Recognition of a small zinc finger protein by a nanobody

The target was a small CPxCG-related zinc finger protein from bacterium BMS3Bbin02, possibly a single domain of it.

Target sequence: MRCPYCDESGPRPEMHGHLTDDHPDKVVTETSWGRRFMELQCPECDESHRTEVKPRNTDPTFLEEHYRAIRLVAFDMFLYHWQDHHDQETKNE

Starting nanobody: QVQLQESGGGLVQAGGSLRLSCAASGILSRILFMAWYRQTPGKQRERIAIIYSYGRTEYVDSVKGRFTISRDDAKNTMYLQMNSLIPEDTAVYYCNLLLFEGNYLDEFWGRGTQVTVSS

A model of the two together, with the target as the first chain:
């Protein structure tokens, strides 16, 4: 699996960690009326996904304490799209 | 509906070793990380070790080189191998899990297990 943003490559677990740690700016987060959203745009197609991230409880600091977890979710979801649409073509044929 | 159960705590002499286990049960969809925390009386709970879904581990300096976190994915069980124990390691140890399901970040905690290190 290749990184869409740099020359790194590796198996999915390593790519997931690489994206989370080395490309944090690719996940755009927004707070609107107390609701947290994350958005990630595919660099190779027009797909863009905006997803609400909801805390388990009403603690206002819960999502702040878990910034890395938000990026982990965003990149895990993105890697399903990436693998299925941009990295998978040689596997299918 | 996730439940976490710690085991392996107890009394041990300084310089000794213990292995803690945390068994996770319930619907475990997308685990983001599992972690060990500890708490001494009158102090805030401290995260001492974490293992991410992608396999990376991190430790606080006070346990680095002595403690090792690991997972058995087939058993949905996390371990903490604690070596070269010192009295300052005496605490209640908690298992922690964070997952993402139905657009929720859900955090779960075990009940804790006491570790006591005697001199």
């Amino acid at each position: 699996m290749r990184c869409p943003y740099c020359d790194e490559s590796g198996p999915r677990p390593e790519m997931h960690g690489h994206l989370t740690d080395d490309h944090p700016d690719k996940v755009v987060t927004e707070t609107s009326w107390g609701r947290r959203f994350m958005e990630l745009q595919c660099p190779e197609c027009d797909e863009s996904h905006r997803t609400e991230v909801k805390p388990r409880n009403t603690d206002p600091t819960f999502l702040e304490e878990h910034y890395r977890a938000i990026r982990l979710v965003a990149f895990d979801m993105f890697l399903y799209h990436w693998q299925d649409h941009h990295d998978q073509e040689t596997k299918n044929e | 509906q996730v439940q976490l159960q710690e085991s392996g705590g107890g009394l041990v002499q300084a310089g000794g070793s213990l292995r803690l286990s945390c068994a996770a049960s319930g619907i475990l969809s997308r685990i983001l990380f599992m972690a060990w925390y500890r708490q001494t009386p009158g102090k805030q709970r401290e995260r001492i070790a974490i293992i991410y879904s992608y396999g990376r581990t991190e430790y606080v300096d006070s346990v680095k080189g002595r403690f090792t976190i690991s997972r058995d994915d087939a058993k949905n069980t996390m371990y903490l191998q604690m070596n070269s124990l010192i009295p300052e390691d005496t605490a209640v140890y908690y298992c922690n899990l964070l997952l993402f399901e139905g657009n929720y970040l859900d955090e779960f905690w075990g009940r804790g297990t006491q570790v006591t290190v005697s001199s």

The site centred on a helical stretch of the target, from F62 to D76, where hydrophobic and charged side chains mingled. It was flanked by another helix bearing G17 and D21, strand residues M38 and T51, and the loop from V53 to R56.

All structures and binding effects here are computed estimates that would need experimental confirmation. Each candidate was made from the incumbent, the best design up to that point, and compared with it. Substitutions always refer to the nanobody, and numbering is sequential along each chain rather than by an antibody convention.

1. F100W/Y104E/L105F altered CDR3. F100 had touched target V53 and V73, and Y104 target K54 and P55. L105 had met target V53, F62 and A69 while making backbone hydrogen bonds to target K54 and R56. Once these substitutions were made, the predicted interaction was strengthened, and the candidate became the incumbent. W100 kept target V73, and E104 formed a salt bridge with target R56. F105 lost the backbone bonds but extended to target L63, I70 and V73. Fuller hydrophobic coverage and the new charge pair may both have helped.

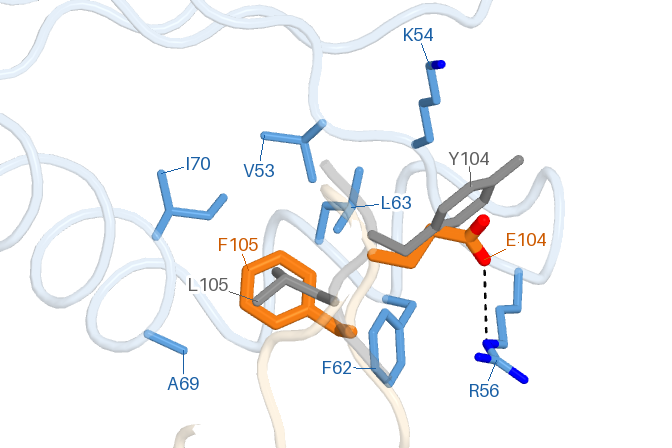
L105F and Y104E beside target V53, K54, R56, F62 and I70, with old side chains gray, new ones orange and target residues blue. In every panel, a dashed line is a polar contact in that particular model; some don't hold up in repeat predictions, and the text doesn't count them.

2. R30E/L32I changed CDR1, where R30 had formed a salt bridge with target D76 and L32 had rested on target L72 and V73. Predicted binding stayed about where it was, and the incumbent stood. E30 put like charge near target D76, while I32 touched target A69 and V73. The contacts did not explain why the charge reversal was tolerated.

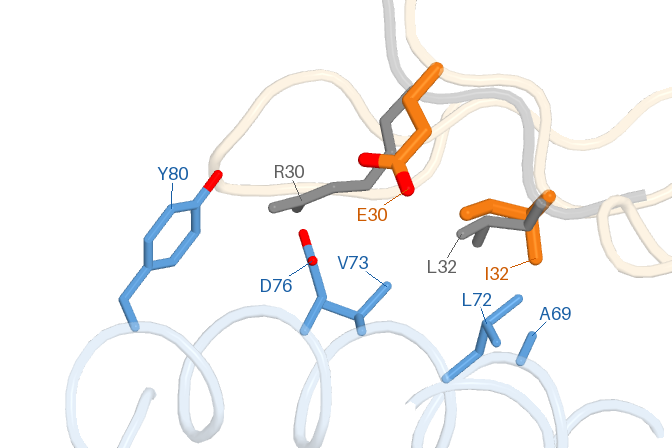
L32I and R30E with target A69, L72, V73 and D76.

3. E58K reversed the charge of a CDR2 residue that had paired with target R68. It made for a far worse predicted binder, with no reliable binding geometry, and was discarded. Lysine probably replaced attraction with repulsion, near a target arginine that already had the nanobody's R56 close by.

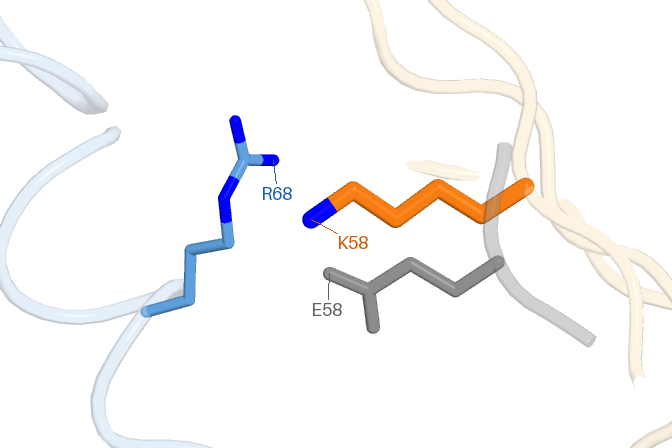
E58K with target R68.

4. R56K/N103I/F105M spanned CDR2 and CDR3. The nanobody's R56 had bridged to target D21 and lain against target R68, N103 had grazed target E52 and K54, and F105 had covered the hydrophobic patch around target F62 and I70. With these substitutions, the modelled interaction was undermined and the incumbent remained. The candidate could not be placed with confidence. Losing the aromatic ring was one plausible cause among the three changes.

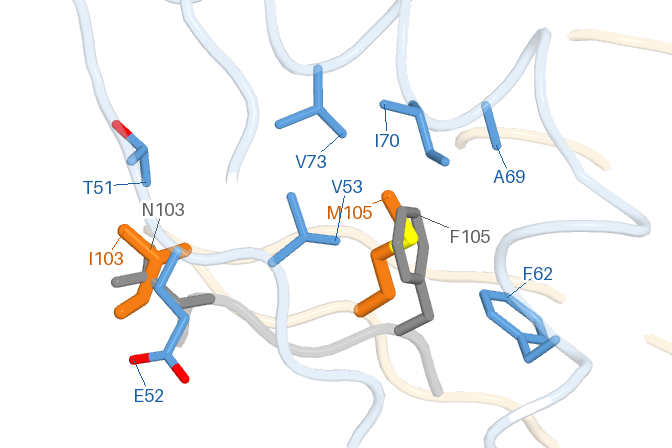
F105M and N103I with target E52, V53, F62, I70 and V73.

5. F105N/D106Y replaced the same phenylalanine and its neighbour, which had formed a salt bridge with target R56. Predicted binding got far worse, and the pair was dropped. No dependable arrangement emerged. A small polar amide would be a poor match for the hydrophobic patch, although the tyrosine may have contributed.

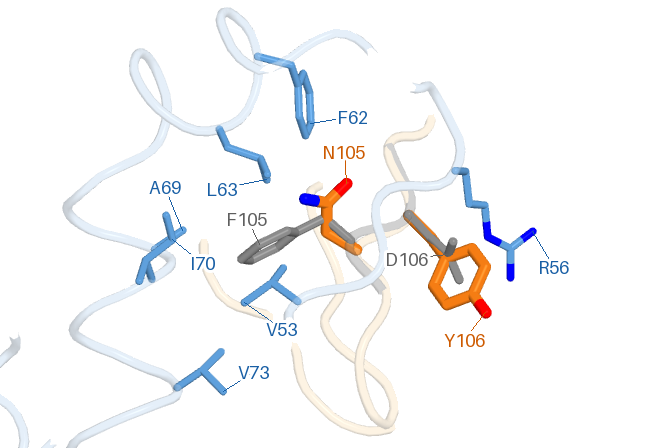
F105N and D106Y, laid onto the earlier design's pose, with target V53, R56, F62, I70 and V73.

6. L32I/Y52N/R56M changed the contact of L32 with target L72 and V73, that of Y52 with target R68, and the salt bridge to target D21. The set made for a far worse binder in the prediction and was rejected. Its placement was uncertain. Since I32 had been tolerated in candidate 2, suspicion fell more on the CDR2 changes, which removed a ring and a charge.

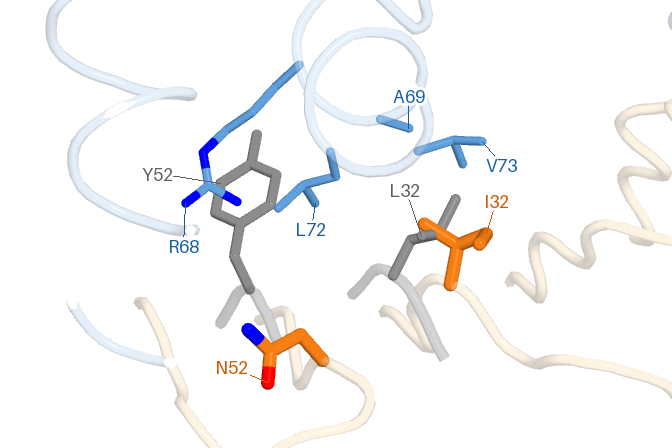
L32I and Y52N with target R68, A69, L72 and V73.

7. D106E lengthened the CDR3 acid that had paired with target R56. Once it was made, the computed interaction was essentially preserved, and the incumbent was kept. E106 only brushed the arginine, which suggested that this salt bridge contributed little.

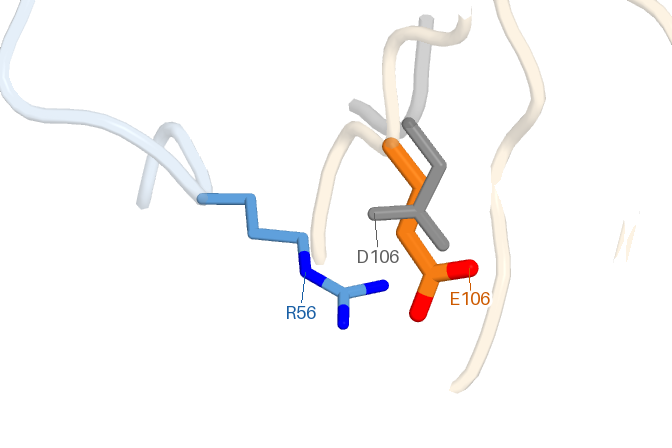
D106E with target R56.

8. Y52F/R56I/W100H altered residues that had touched target R68, target D21 and R68, and target V73, respectively. Here predicted binding got far worse, and nothing was carried forward. No convincing complex was obtained. The loss of a hydroxyl, a charge and a large nonpolar surface came together, so the cause could not be assigned.

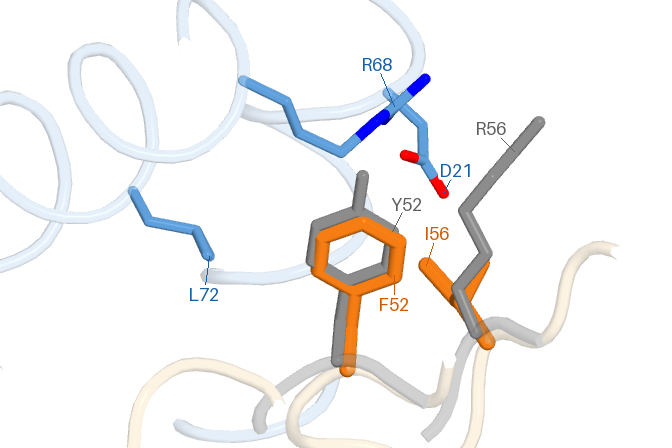
R56I and Y52F, laid onto the earlier design's pose, with target D21, R68 and L72.

9. Y54W/L98G enlarged one side chain and removed another. In CDR2, Y54 had lain against target G17, T20 and L72 and hydrogen-bonded to target D21 and R68; in CDR3, L98 had touched target F62. The pair made for a far worse predicted binder and was set aside. The binding mode was unresolved. Tryptophan may have fitted poorly, or glycine may have loosened CDR3.

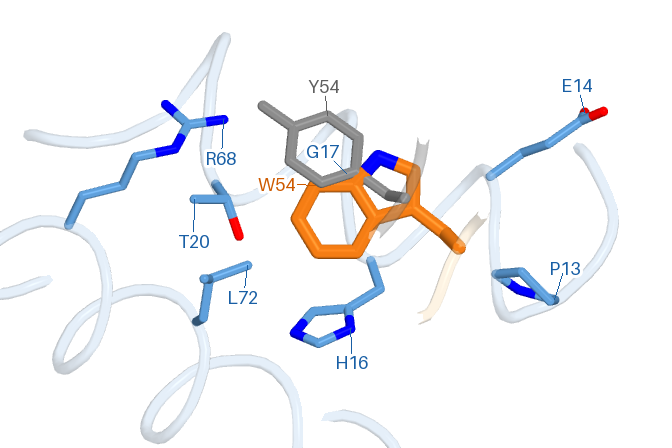
Y54W with target H16, G17, T20, R68 and L72.

10. R56Q/W100L/N103Y changed the partner of target D21, the ring on target V73, and the residue skimming target E52 and K54. With these in place, the modelled interaction was severely undermined, leaving the incumbent unchanged. No trustworthy geometry was found. As in candidate 8, both the arginine and the tryptophan had gone, and their effects could not be separated.

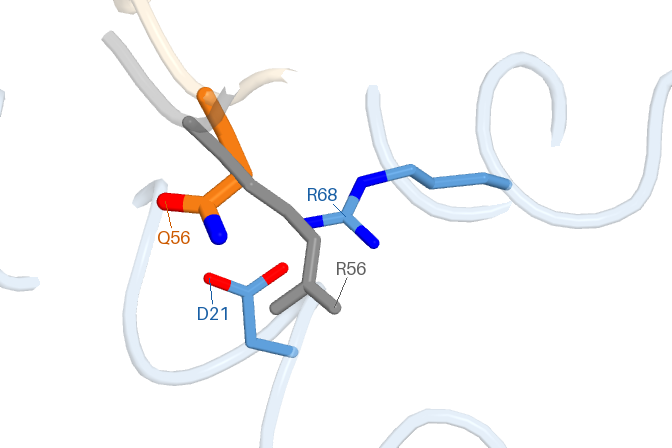
R56Q with target D21 and R68.

11. Y54D/R56G replaced both CDR2 residues that had bonded to target D21. Predicted binding stayed roughly level, so the incumbent held. G56 made no lasting contact, and D54, although near the like charge of target D21, bridged to target R68 as E58 lost its own bridge. W100 gained target M38 and T51. These rearrangements perhaps offset the losses, and they suggested that neither the nanobody's R56 nor the E58 bridge was indispensable.

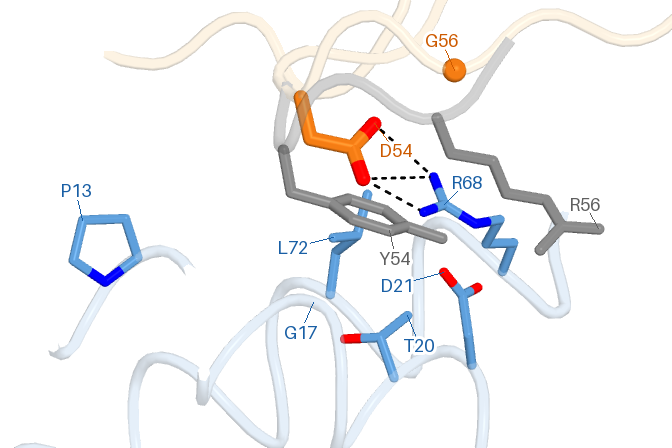
Y54D and R56G with target G17, T20, D21, R68 and L72.

12. Y54L/N103I removed the tyrosine bonded to target D21 and R68, along with the asparagine lightly touching target E52 and K54. Against the target, this made for a far worse predicted binder, which was not kept. Its position could not be established. Leucine offered no polar group to the charged residues, but N103I had also been present in candidate 4 and could share the blame.

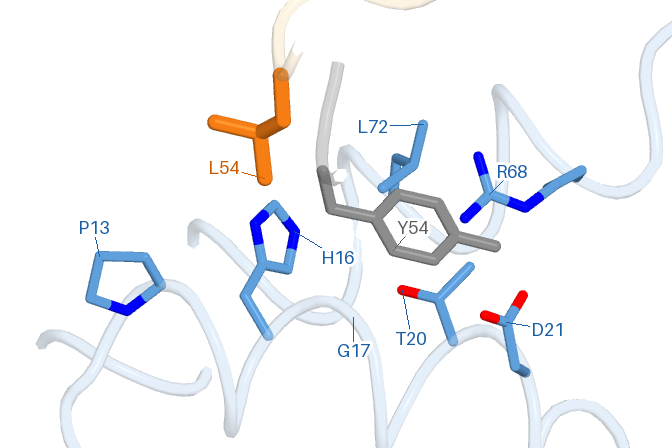
Y54L with target G17, T20, D21, R68 and L72.

13. L32Y, on its own, replaced the CDR1 leucine on target L72 and V73. Once it was made, the predicted interaction was strengthened, giving a new incumbent. Y32 kept those contacts and hydrogen-bonded to target D76, while W100 reached target M38 and T51. Tyrosine probably suited this boundary by laying its ring on nonpolar surface and offering its hydroxyl to the acid.

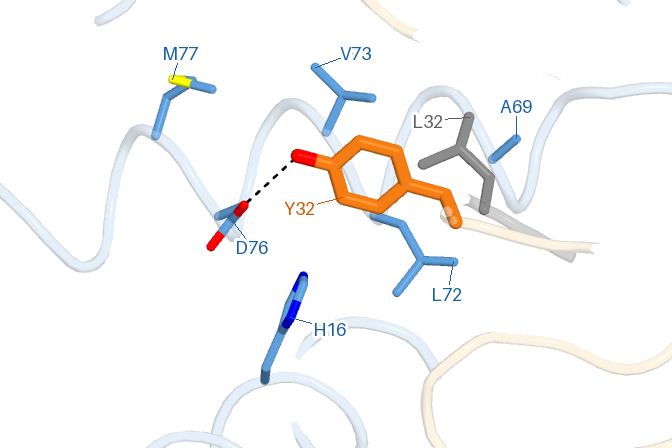
L32Y with target A69, L72, V73 and D76.

14. Y32L/W100L put leucine in place of the tyrosine on target L72, V73 and D76 and of the tryptophan on target M38, T51 and V73. Computed binding got far worse, and both aromatics were retained. L32 touched target A69 and V73, and L100 kept only target V73. The lost hydrogen bond and reduced coverage likely outweighed a new bond between the nanobody's E107 and target H66.

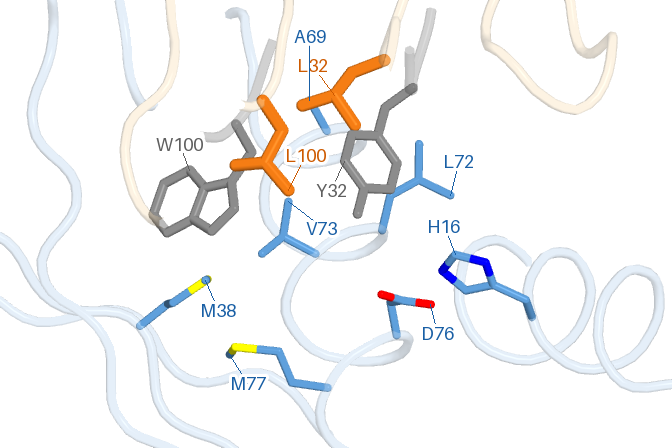
Y32L and W100L with target M38, A69, L72, V73 and D76.

15. L98I exchanged isomers at a CDR3 position that now only grazed target H66 and A69. It made for a worse predicted binder and was dropped. I98 actually sat more closely against target F62 and H66, so the contacts did not account for the result. Branching next to the backbone may have disturbed the loop.

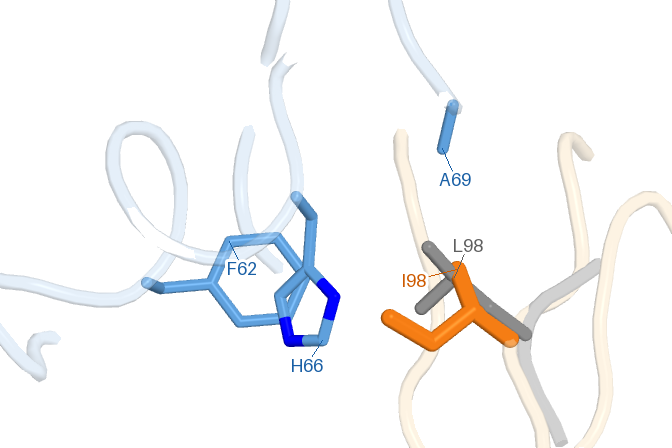
L98I with target F62, H66 and A69.

16. W100L/F105M removed the CDR3 rings that had covered target M38, T51 and V73, and target F62, A69, I70 and V73. After these substitutions, the modelled interaction was undermined, and the incumbent stayed. L100 again reached only target V73. M105 kept target I70 and V73 and gained a backbone hydrogen bond involving target N57, but left target F62 and A69. The aliphatic chains apparently covered this surface less well.

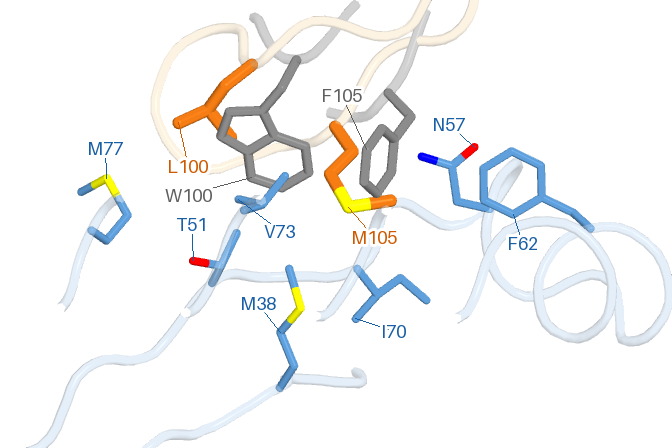
F105M and W100L with target M38, T51, N57, F62, I70 and V73.

17. F33E/D106H replaced a CDR1 phenylalanine lying on target H66 and A69 and the aspartate paired with target R56. Predicted binding got better, and this candidate became the incumbent. E33 hydrogen-bonded to target H66 while still touching target A69, H106 made only slight contact with target R56, and Y54 settled against target R68. A polar partner for the target histidine was a plausible source of the gain, though neither substitution was tested alone.

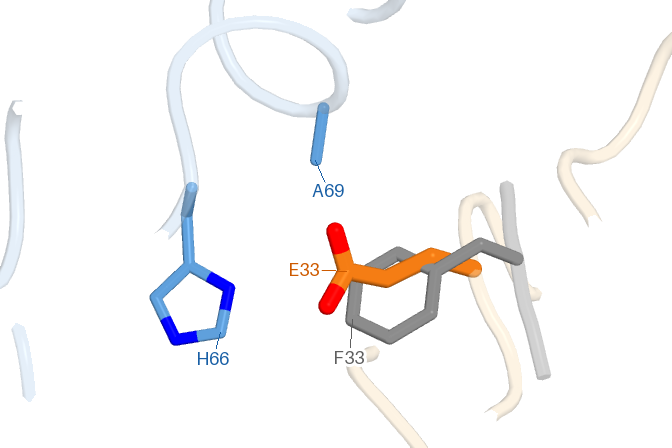
F33E with target H66 and A69.

18. Y32L/Y54H replaced two tyrosines. Y32 had touched target L72 and V73 and bonded to target D76, while Y54 had touched target G17 and L72 and bonded to target D21 and R68. The pair made for a better predicted binder and took over as incumbent. L32 covered target A69, L72 and V73 without the hydrogen bond. H54 kept target G17, L72 and the bond to target D21, but released target R68. The smaller polar ring may have fitted better, although the contacts did not clearly explain the gain. The result hinted that W100L had driven much of the loss in candidate 14.

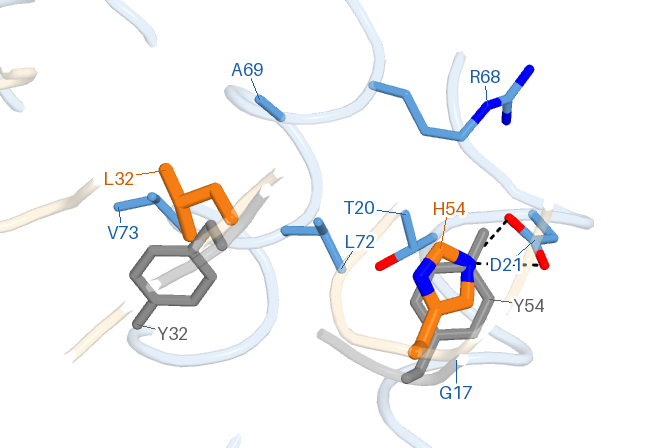
Y54H and Y32L with target G17, D21, R68, A69, L72 and V73.

19. S53E/F105A changed a CDR2 serine in marginal contact with target L72 and the phenylalanine on target V53, F62, I70 and V73. Once both were made, the predicted interaction was severely undermined, and the pair was rejected. No secure placement resulted. Alanine would leave the hydrophobic patch largely uncovered, and an acid beside target L72 may have added to the cost.

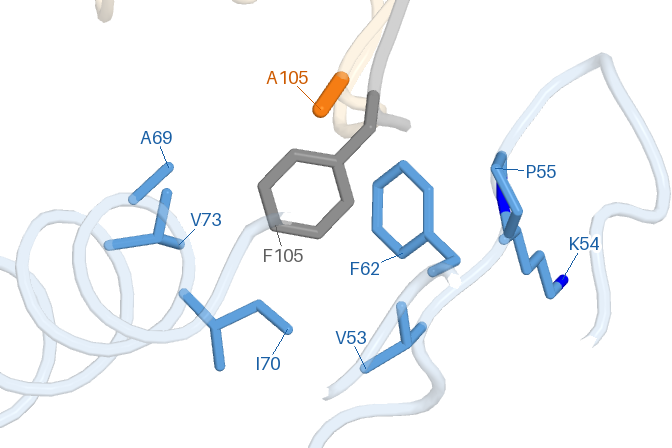
F105A, laid onto the earlier design's pose, with target V53, F62, A69, I70 and V73.

The best design overall was candidate 18, which differed from the start by F33E/Y54H/F100W/Y104E/L105F/D106H. It was predicted to bind far better than the starting nanobody, with a confidently modelled interface.

Final nanobody: QVQLQESGGGLVQAGGSLRLSCAASGILSRILEMAWYRQTPGKQRERIAIIYSHGRTEYVDSVKGRFTISRDDAKNTMYLQMNSLIPEDTAVYYCNLLLWEGNEFHEFWGRGTQVTVSS

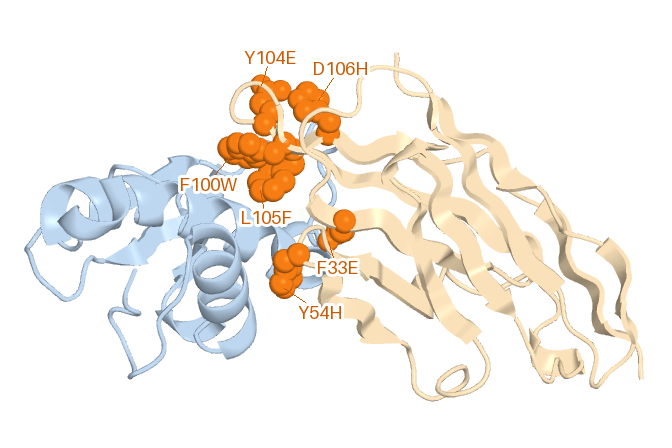
The whole final complex, with the target pale blue, the nanobody pale orange and side chains that differ from the start as orange spheres.

The predictions favored large aromatics in CDR3: F105 over target V53, F62, I70 and V73, and W100 over target M38 and V73. Every candidate that replaced either fared worse, though always with other substitutions present. Nearby, leucine was preferred to isoleucine at nanobody position 98, beside target F62 and H66. Position 32 accepted leucine or tyrosine against target L72 and V73, depending on the rest of the design.

Around this core, the predictions favored matched polar groups: E33 for target H66, a hydrogen-bonding ring such as H54 for target D21, and E58 with Y52 for target R68. Framework residues Y37 and R47 added hydrogen bonds to target E65. Arginine at nanobody position 56, paired with target D21, was the safer choice, since its replacement was tolerated only as glycine alongside D54. The salt bridges from nanobody positions 30 and 106 appeared dispensable. The main things to avoid were a positive charge at position 58 and smaller or more polar side chains at positions 100 and 105.